Q: The target is an antibiotic biosynthesis monooxygenase from Pseudomonadota.

Target sequence: MISRRTLIGWLALAPLLASAEENQQQAPKSDTAEQMYGLIGQLVAAPGKRDELASILINGIAGMPGCLSYIVSNDLQDDNALWVTEVWQSKAQHGASLSLDSVRQAIAKGRPLIAGFGQRVETLPLGGQGV

Starting minibinder: GLDELKELVKNFKGYDKEAAEYMLKLFEEIAASNPGYSKELVEQILWAFKFLIQSVDIVNNPKSGDDSKVLAKIFVELTLEELYDVIEKLEAQ

Predicted structure:
């Protein structure tokens, strides 16, 4: 049974925020540079569907404005789980990605392959190699 | 029966968790009364209802962020469409 509490785990098919967390959805300050925005989330695939789900996520990402990194990884402890790590130029660009046709198509293809959601963490990326 | 369940799925509105839970319970009773149904289709419908309930919880949780609610609403729509289609497949077998 995939029974993670939805308060923690979320949604990485599209670069989206689940929100058991404090509100990062506050309006950005109007005249300051936007901070980078990070997400680390677990998806639990239906039995036998992890590889197909991973492929949809990897191949469905095309030209997302503001996405600096999008990495899909197998969980080494749970054969049904994937982790998605994302870094964005801003939270607003992450939110806007939901309107992209490629993202919506990936969500639609992935929906039947997802059994549930695991943990999800919003982060403030400070930099690092590759970003 | 399945006719009633399809009508409930078609008319699901307002992200009502109790309505989503009722539909899952109704299907569990229908499936228990029909052991000849395809195990694959029954399992797909059960998981889709459970996923629907999780998605509805997200929409209703005041701590959910705006982006999370938008995606959860998309998942509700997609899952209701899937449920209607798979229940029809179950009917037709």
């Amino acid at each position: 049974m995939i029974s993670r509490r939805t308060l923690i785990g979320w949604l990485a098919l599209a670069p989206l925020l689940a929100s058991a967390e404090e509100n990062q959805q506050q309006a950005p300050k109007s005249d300051t540079a936007e901070q980078m925005y990070g997400l680390i989330g677990q998806l639990v695939a239906a039995p036998g569907k992890r590889d197909e789900l991973a492929s949809i996520l990897i191949n469905g990402i095309a030209g997302m404005p503001g996405c600096l990194s999008y990495i899909v990884s197998n969980d080494l402890q749970d054969d049904n789980a994937l982790w998605v790590t994302e870094v964005w130029q801003s939270k607003a660009q992450h939110g806007a990605s939901l309107s992209l046709d490629s993202v919506r198509q990936a969500i639609a293809k992935g929906r039947p392959l997802i059994a549930g959601f695991g943990q999800r963490v919003e982060t403030l990326p400070l930099g690092g190699q590759g970003v | 029966g399945l006719d009633e369940l399809k009508e409930l799925v078609k008319n699901f509105k307002g992200y009502d968790k109790e309505a989503a839970e009722y539909m899952l319970k109704l299907f569990e009773e229908i499936a228990a009364s029909n052991p000849g149904y395809s195990k694959e289709l029954v399992e797909q419908i059960l998981w889709a209802f459970k996923f629907l309930i999780q998605s509805v919880d997200i929409v209703n949780n005041p701590k959910s962020g705006d982006d999370s609610k938008v995606l959860a609403k998309i998942f509700v729509e997609l899952t209701l469409e899937e449920l209607y289609d798979v229940i029809e497949k179950l009917e037709a077998q």

A: Every structure and outcome here is predicted by computation, and no binding has been measured.

Q: What do p.Phe51Tyr and p.Ile74Phe do to the starting binder?

A: They give a large predicted loss. Originally, Phe51 in binder helix 3 rests against the target's Arg111, Ile114 and Phe117, while Ile74 in helix 4 meets the target's Arg104. Both substitutions add bulk and may crowd the interface, but the mutant cannot be placed reliably, and their effects cannot be separated.

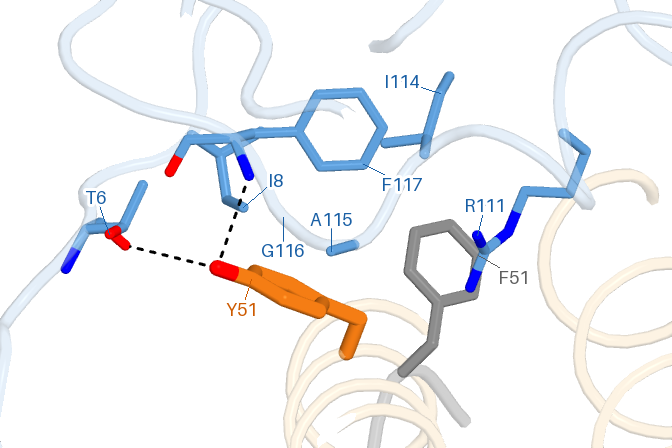
Binder p.Phe51Tyr near target Arg111, Ile114 and Phe117, with the old side chain gray, the new one orange and target residues blue. In every panel, a dashed line is a polar contact in that particular model; the discussion ignores those that don't recur across predictions.

Q: What about p.Gln54Glu, in helix 3?

A: The predicted loss is large. Gln54 only grazes target residues Ala115 to Phe117, and glutamate keeps no stable contact. The binder shifts, losing contacts with the target's Ile2, His94 and Ile107. A negative charge may be poorly tolerated beside this largely nonpolar stretch.

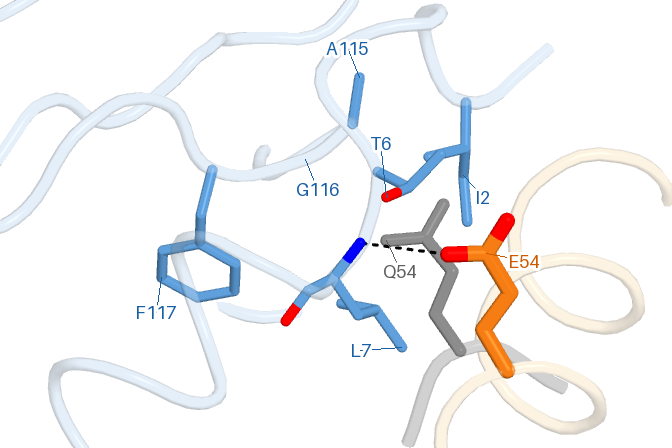
Binder p.Gln54Glu near target Ala115, Gly116 and Phe117.

Q: And p.Asp67Gly, p.Leu71Lys and p.Phe75His together?

A: A large predicted loss, with no dependable placement. In helix 4, Asp67 makes a salt bridge to the target's Lys91 and hydrogen bonds to its His94 and Gly95 backbone. Leu71 and Phe75 both cover the target's Leu11 and Ile107. The mutant plausibly gives up polar anchoring and hydrophobic packing at once.

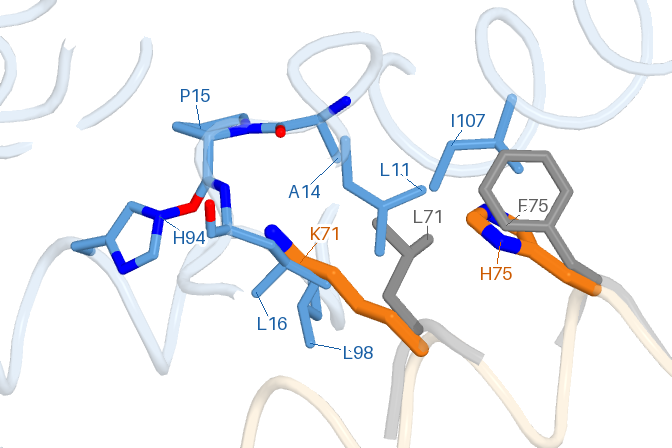
Binder p.Phe75His and p.Leu71Lys, overlaid on the earlier pose, near target Leu11, Leu98 and Ile107.

Q: How does p.Leu71Gln fare alone?

A: It brings a predicted loss. Glutamine touches the target's Leu98 instead of Leu11 and Ile107, and as the binder moves, its Val70 leaves Leu98 and its Phe75 leaves the target's Arg111. A polar amide probably suits this greasy surface less well than leucine.

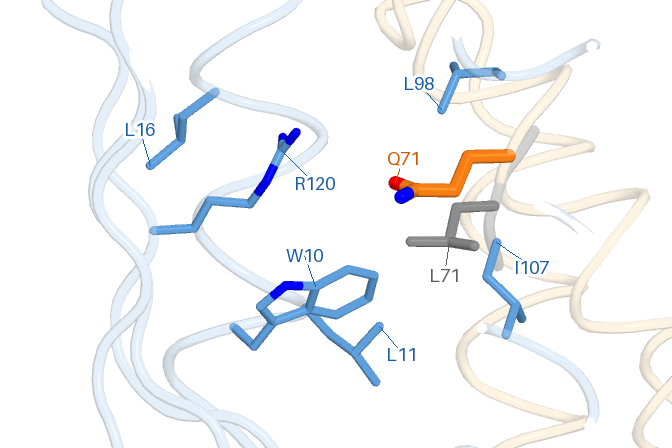
Binder p.Leu71Gln near target Leu11, Leu98 and Ile107.

Q: What happens with p.Phe75Leu?

A: This is a predicted loss. Phe75 spans the target's Leu11, Ile107, Arg111, Ile114 and Phe117, whereas leucine reaches only Phe117, and the pose changes. Hydrophobicity alone seems insufficient without the ring's broad surface.

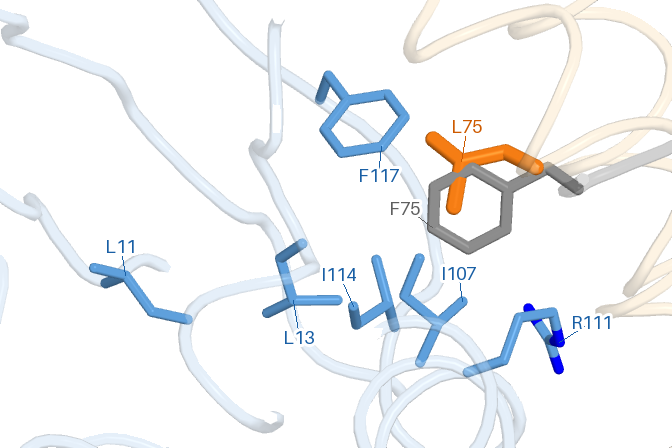
Binder p.Phe75Leu near target Ile107, Arg111, Ile114 and Phe117.

Q: How about p.Ile74Tyr, p.Phe75His and p.Leu78Glu?

A: Together they produce a large predicted loss, and the mutant's position is uncertain. All three lie in helix 4, where Leu78 lies against the target's Ile107, Ala108 and Arg111. Making this hydrophobic face more polar is a likely cause, though no single substitution can be blamed.

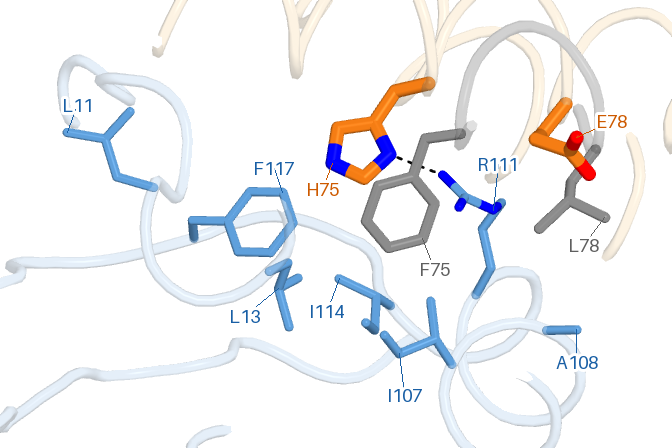
Binder p.Phe75His and p.Leu78Glu near target Ile107, Ala108 and Arg111.

Q: What does p.Gly65Tyr do?

A: It yields a predicted gain and becomes the best design so far. Gly65, in a binder loop, has no lasting target contact. Tyrosine lies against the target's Val121 and Glu122 and hydrogen bonds to the Glu122 backbone. This new hold on a strand appears to outweigh the salt bridge between binder Asp67 and target Lys91, which breaks as the binder repositions.

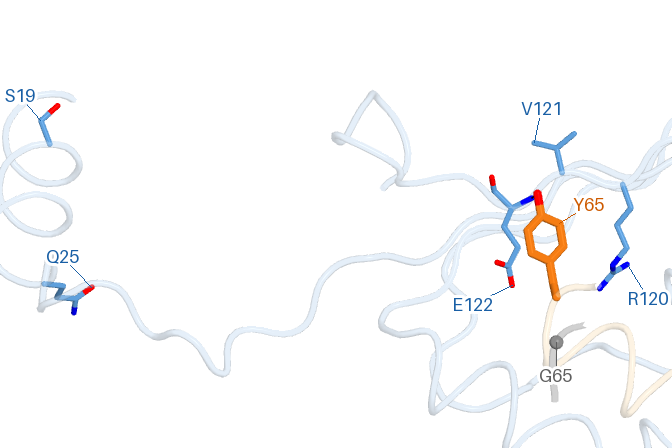
Binder p.Gly65Tyr near target Arg120, Val121 and Glu122.

Q: With Tyr65 carried forward, what about p.Phe51Leu?

A: The result is a predicted loss. Leucine touches the same target residues as phenylalanine, now Arg111, Ile114, Gly116 and Phe117, so the contacts do not explain it. The smaller side chain may simply fill the space less well.

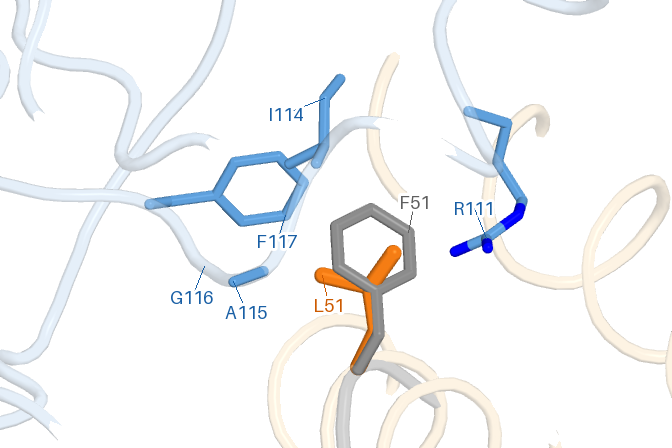
Binder p.Phe51Leu near target Arg111, Ile114 and Phe117, with the old binder overlaid on the new pose.

Q: And p.Ile58Trp, p.Tyr65Asp and p.Asp67Gln?

A: The combination shows a predicted loss. Trp58 in helix 3 still meets the target's Phe117, and Gln67 engages its Lys91, His94 and Gly95. Asp65 forms a salt bridge with target Arg120, but gives up tyrosine's Val121 contact and backbone hydrogen bond, and sits near the like-charged Glu122. Binder Ser68 also loses a hydrogen bond to Arg120. These costs may exceed the benefits.

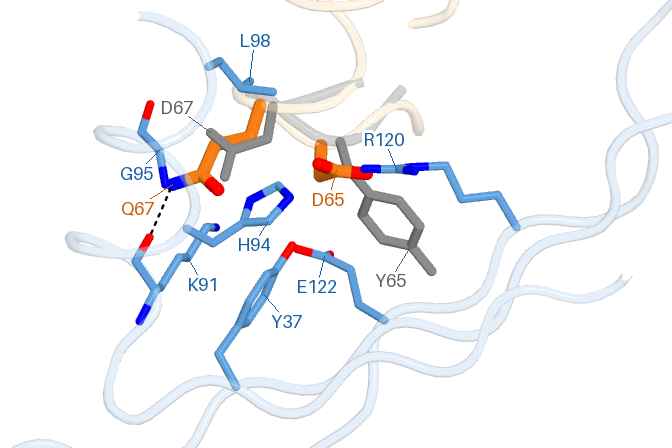
Binder p.Asp67Gln and p.Tyr65Asp near target Lys91, His94, Arg120 and Glu122.

Q: What comes of p.Ile74Phe with p.Leu78Tyr?

A: A predicted loss. Phe74 keeps the target's Arg104 and adds its Leu98. Tyr78 keeps the target's Ile107 and Ala108 but leaves Arg111, which binder Thr79 now touches. The pose moves, perhaps to accommodate the two rings.

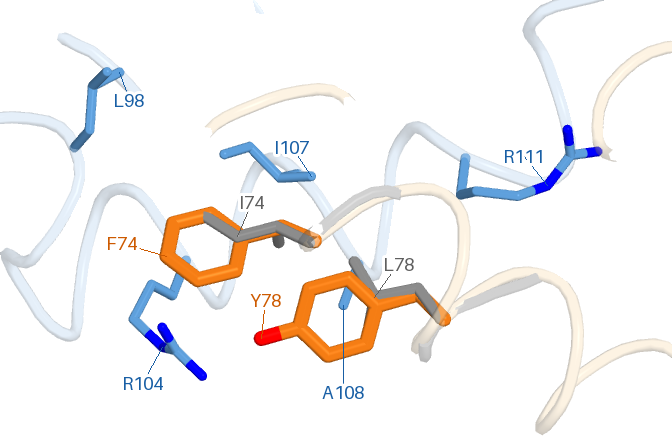
Binder p.Leu78Tyr and p.Ile74Phe near target Arg104, Ile107 and Arg111, with the old binder superimposed.

Q: How do p.Tyr65Met and p.Leu78Met compare with the best design so far?

A: They amount to a large predicted loss. Met65 still touches the target's Glu122, but lacks the Val121 contact and backbone hydrogen bond. Met78 trades the target's Arg111 for Arg104. Flexible methionines may fit less snugly, although either substitution could dominate.

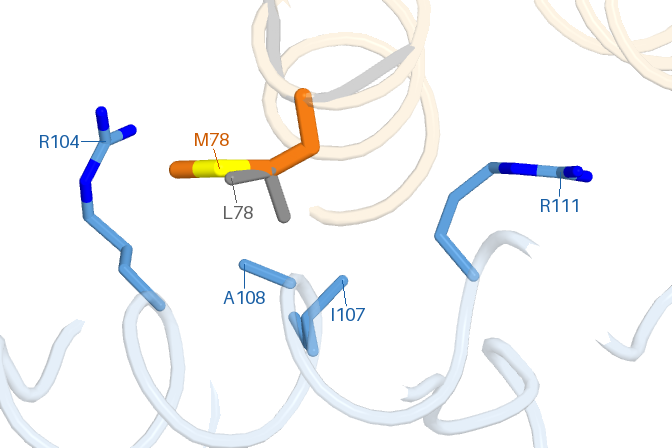
Binder p.Leu78Met near target Arg104, Ile107, Ala108 and Arg111, with the old binder superimposed.

Q: What about p.Phe51Tyr with p.Glu82Asn?

A: A large loss is predicted, and no trustworthy complex emerges. Glu82 in helix 4 forms a salt bridge with the target's Arg111 and touches its Pro112, and neutral asparagine cannot supply that charge. Tyr51 may also push a hydroxyl into a closely packed patch.

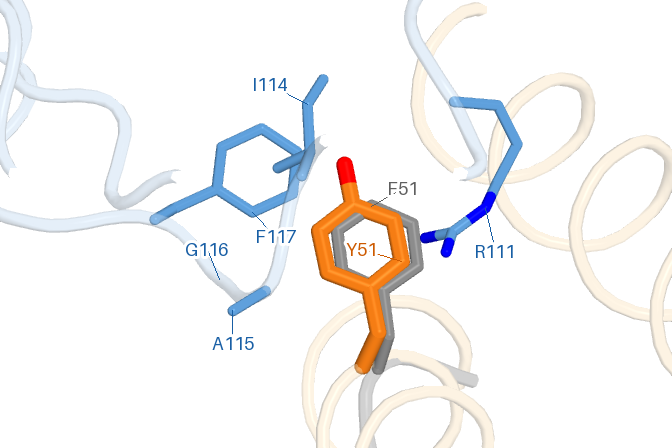
Binder p.Phe51Tyr, overlaid on the earlier pose, near target Arg111, Ile114 and Phe117.

Q: And p.Asp67Asn, p.Ser68Asp and p.Glu88Gln?

A: This mutant gives a predicted gain, making it the best design so far. Asn67 preserves the hydrogen bond to the target's His94 and adds one to its Lys91 backbone. Asp68 replaces serine's hydrogen bond to target Arg120 with a salt bridge, and binder Leu71 picks up target Leu98 as the pose adjusts. Position 88 makes no steady contact either way. Better polar pairing at the start of helix 4 is a reasonable explanation, but no substitution is isolated.

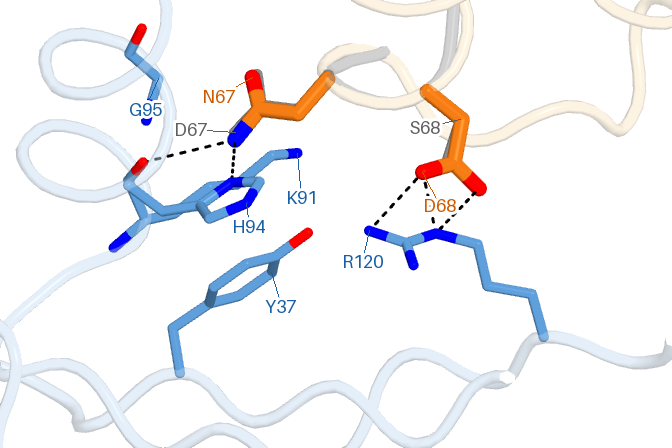
Binder p.Asp67Asn and p.Ser68Asp near target Lys91, His94 and Arg120, with the old binder superimposed.

Q: Keeping those three, what do p.Phe51Tyr, p.Leu71Tyr and p.Leu80Phe do?

A: They cause a large predicted loss and leave the binder's placement unresolved. Leu71 sits against the target's Leu98 and Ile107, where tyrosine may be too big or polar, while Leu80 has no regular target contact. All three Tyr51 mutants fare this way, which casts suspicion on it, though it never appears alone.

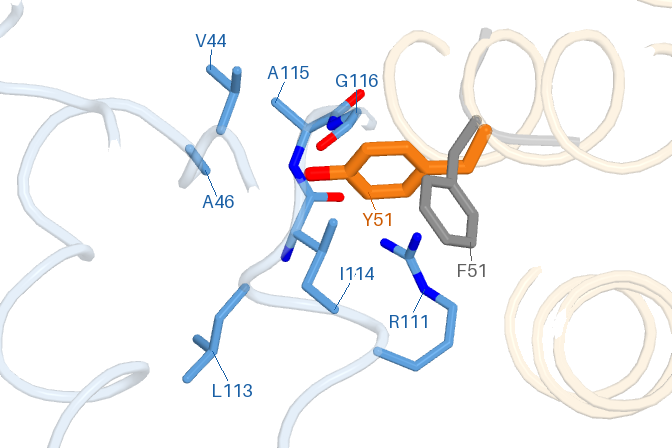
Binder p.Phe51Tyr, overlaid on the earlier pose, near target Arg111, Ile114 and Gly116.

Q: How about p.Tyr22Gln with p.Trp47Arg?

A: The pair brings a predicted gain and is now the best design so far. In helix 3, Trp47 touches the target's Ala115, whereas Arg47 lies along its Ala46 and Pro47 loop. Binder Leu78 also gains contact with target Arg111. Arginine's long chain may suit that loop, with no salt bridge involved. Position 22 in helix 2 makes no stable target contact, but could contribute indirectly.

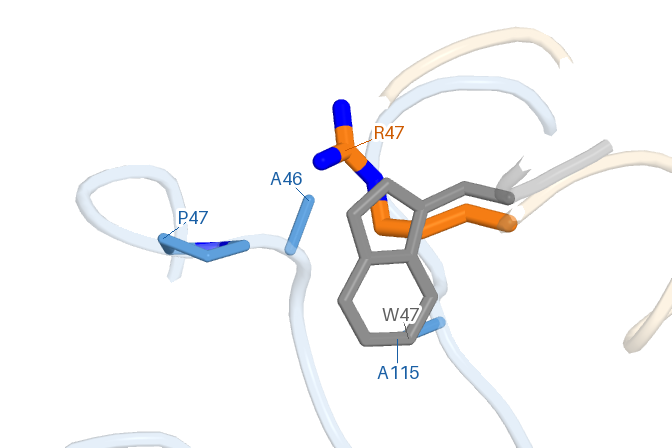
Binder p.Trp47Arg near target Ala46, Pro47 and Ala115.

Q: On that background, what does p.Thr79Glu do?

A: It leads to a large predicted loss. Thr79 in helix 4 just brushes the target's Arg111, and glutamate presses against it without forming a salt bridge. The binder shifts, and its Leu71 loses the target's Ile107. An unpaired charge near binder Glu82 may unsettle the packing.

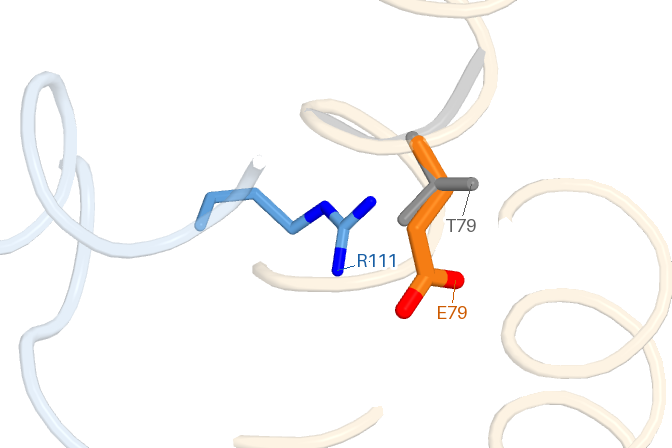
Binder p.Thr79Glu near target Arg111, with the old binder superimposed.

Q: And p.Gln54His with p.Glu82Tyr?

A: Here the prediction is a large loss. Gln54 by now touches the target's Phe117 and hydrogen bonds to its backbone, but histidine meets target Trp10 instead. Tyr82 stays against the target's Arg111 and Pro112 without the salt bridge. Binder Arg47, Phe51 and Ile58 each lose a contact, and a new salt bridge from binder Glu77 to target Arg104 apparently cannot compensate.

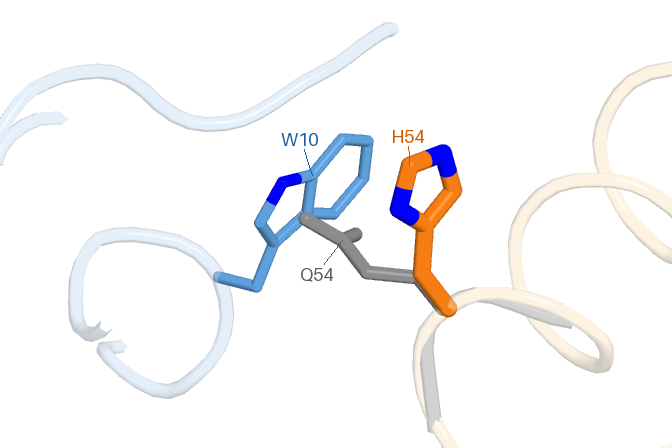
Binder p.Gln54His near target Trp10, with the old binder superimposed.

Q: What follows from p.Val70Ser and p.Leu71Glu?

A: A large predicted loss. Val70 and Leu71 both cover the target's Leu98. Ser70 lets go, while Glu71 keeps Leu98 but leaves target Ile107 for Leu16 and Leu17, hydrogen bonding to the latter's backbone. The binder moves, and its Leu78 loses target Arg111. This again suggests that the patch prefers nonpolar partners.

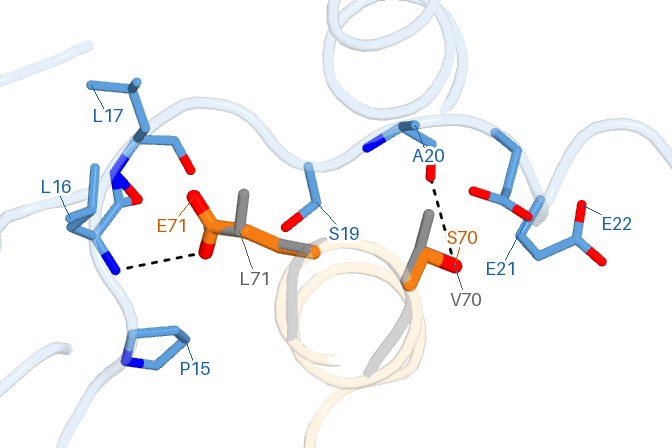
Binder p.Leu71Glu and p.Val70Ser near target Leu16 and Leu17, with the old binder superimposed.

Q: Which design is best overall?

A: The one carrying p.Tyr22Gln, p.Trp47Arg, p.Gly65Tyr, p.Asp67Asn, p.Ser68Asp and p.Glu88Gln. It shows a large predicted gain over the start, with a confidently modelled interface.

Final sequence: GLDELKELVKNFKGYDKEAAEQMLKLFEEIAASNPGYSKELVEQILRAFKFLIQSVDIVNNPKSYDNDKVLAKIFVELTLEELYDVIQKLEAQ

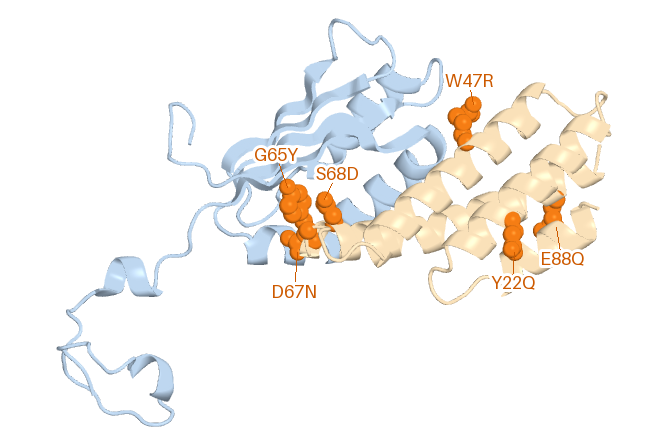
The final complex, with the target pale blue, the binder pale orange and side chains that differ from the start as orange spheres.

Q: What does this target want from a binder?

A: The predictions favor a hydrophobic center on binder helices 3 and 4. Phenylalanines at 51 and 75 cover the target's Arg111, Ile114 and Phe117, and leucine does less well at either position. Aliphatic Ile58, Val70, Leu71, Ile74 and Leu78 extend the packing across the target's Phe117, Leu98, Arg104, Ile107 and Ala108.

Around that center, they favor well-matched polar groups. Binder Tyr65 holds the target's strand at Val121 and Glu122, while the neutral amides of Gln54 and Asn67 hydrogen bond to the target's Phe117 backbone and His94, respectively. Binder Asp66, Asp68 and Glu82 pair with target Lys91, Arg120 and Arg111, in that order, and binder Arg47 lines the target's Ala46 and Pro47 loop.

Single substitutions argue against glutamate at binder positions 54 and 79 and glutamine at 71. Combined mutants suggest, less firmly, avoiding tyrosine at 51, extra bulk or polarity along the hydrophobic face of helix 4, and replacement of Tyr65 or Glu82.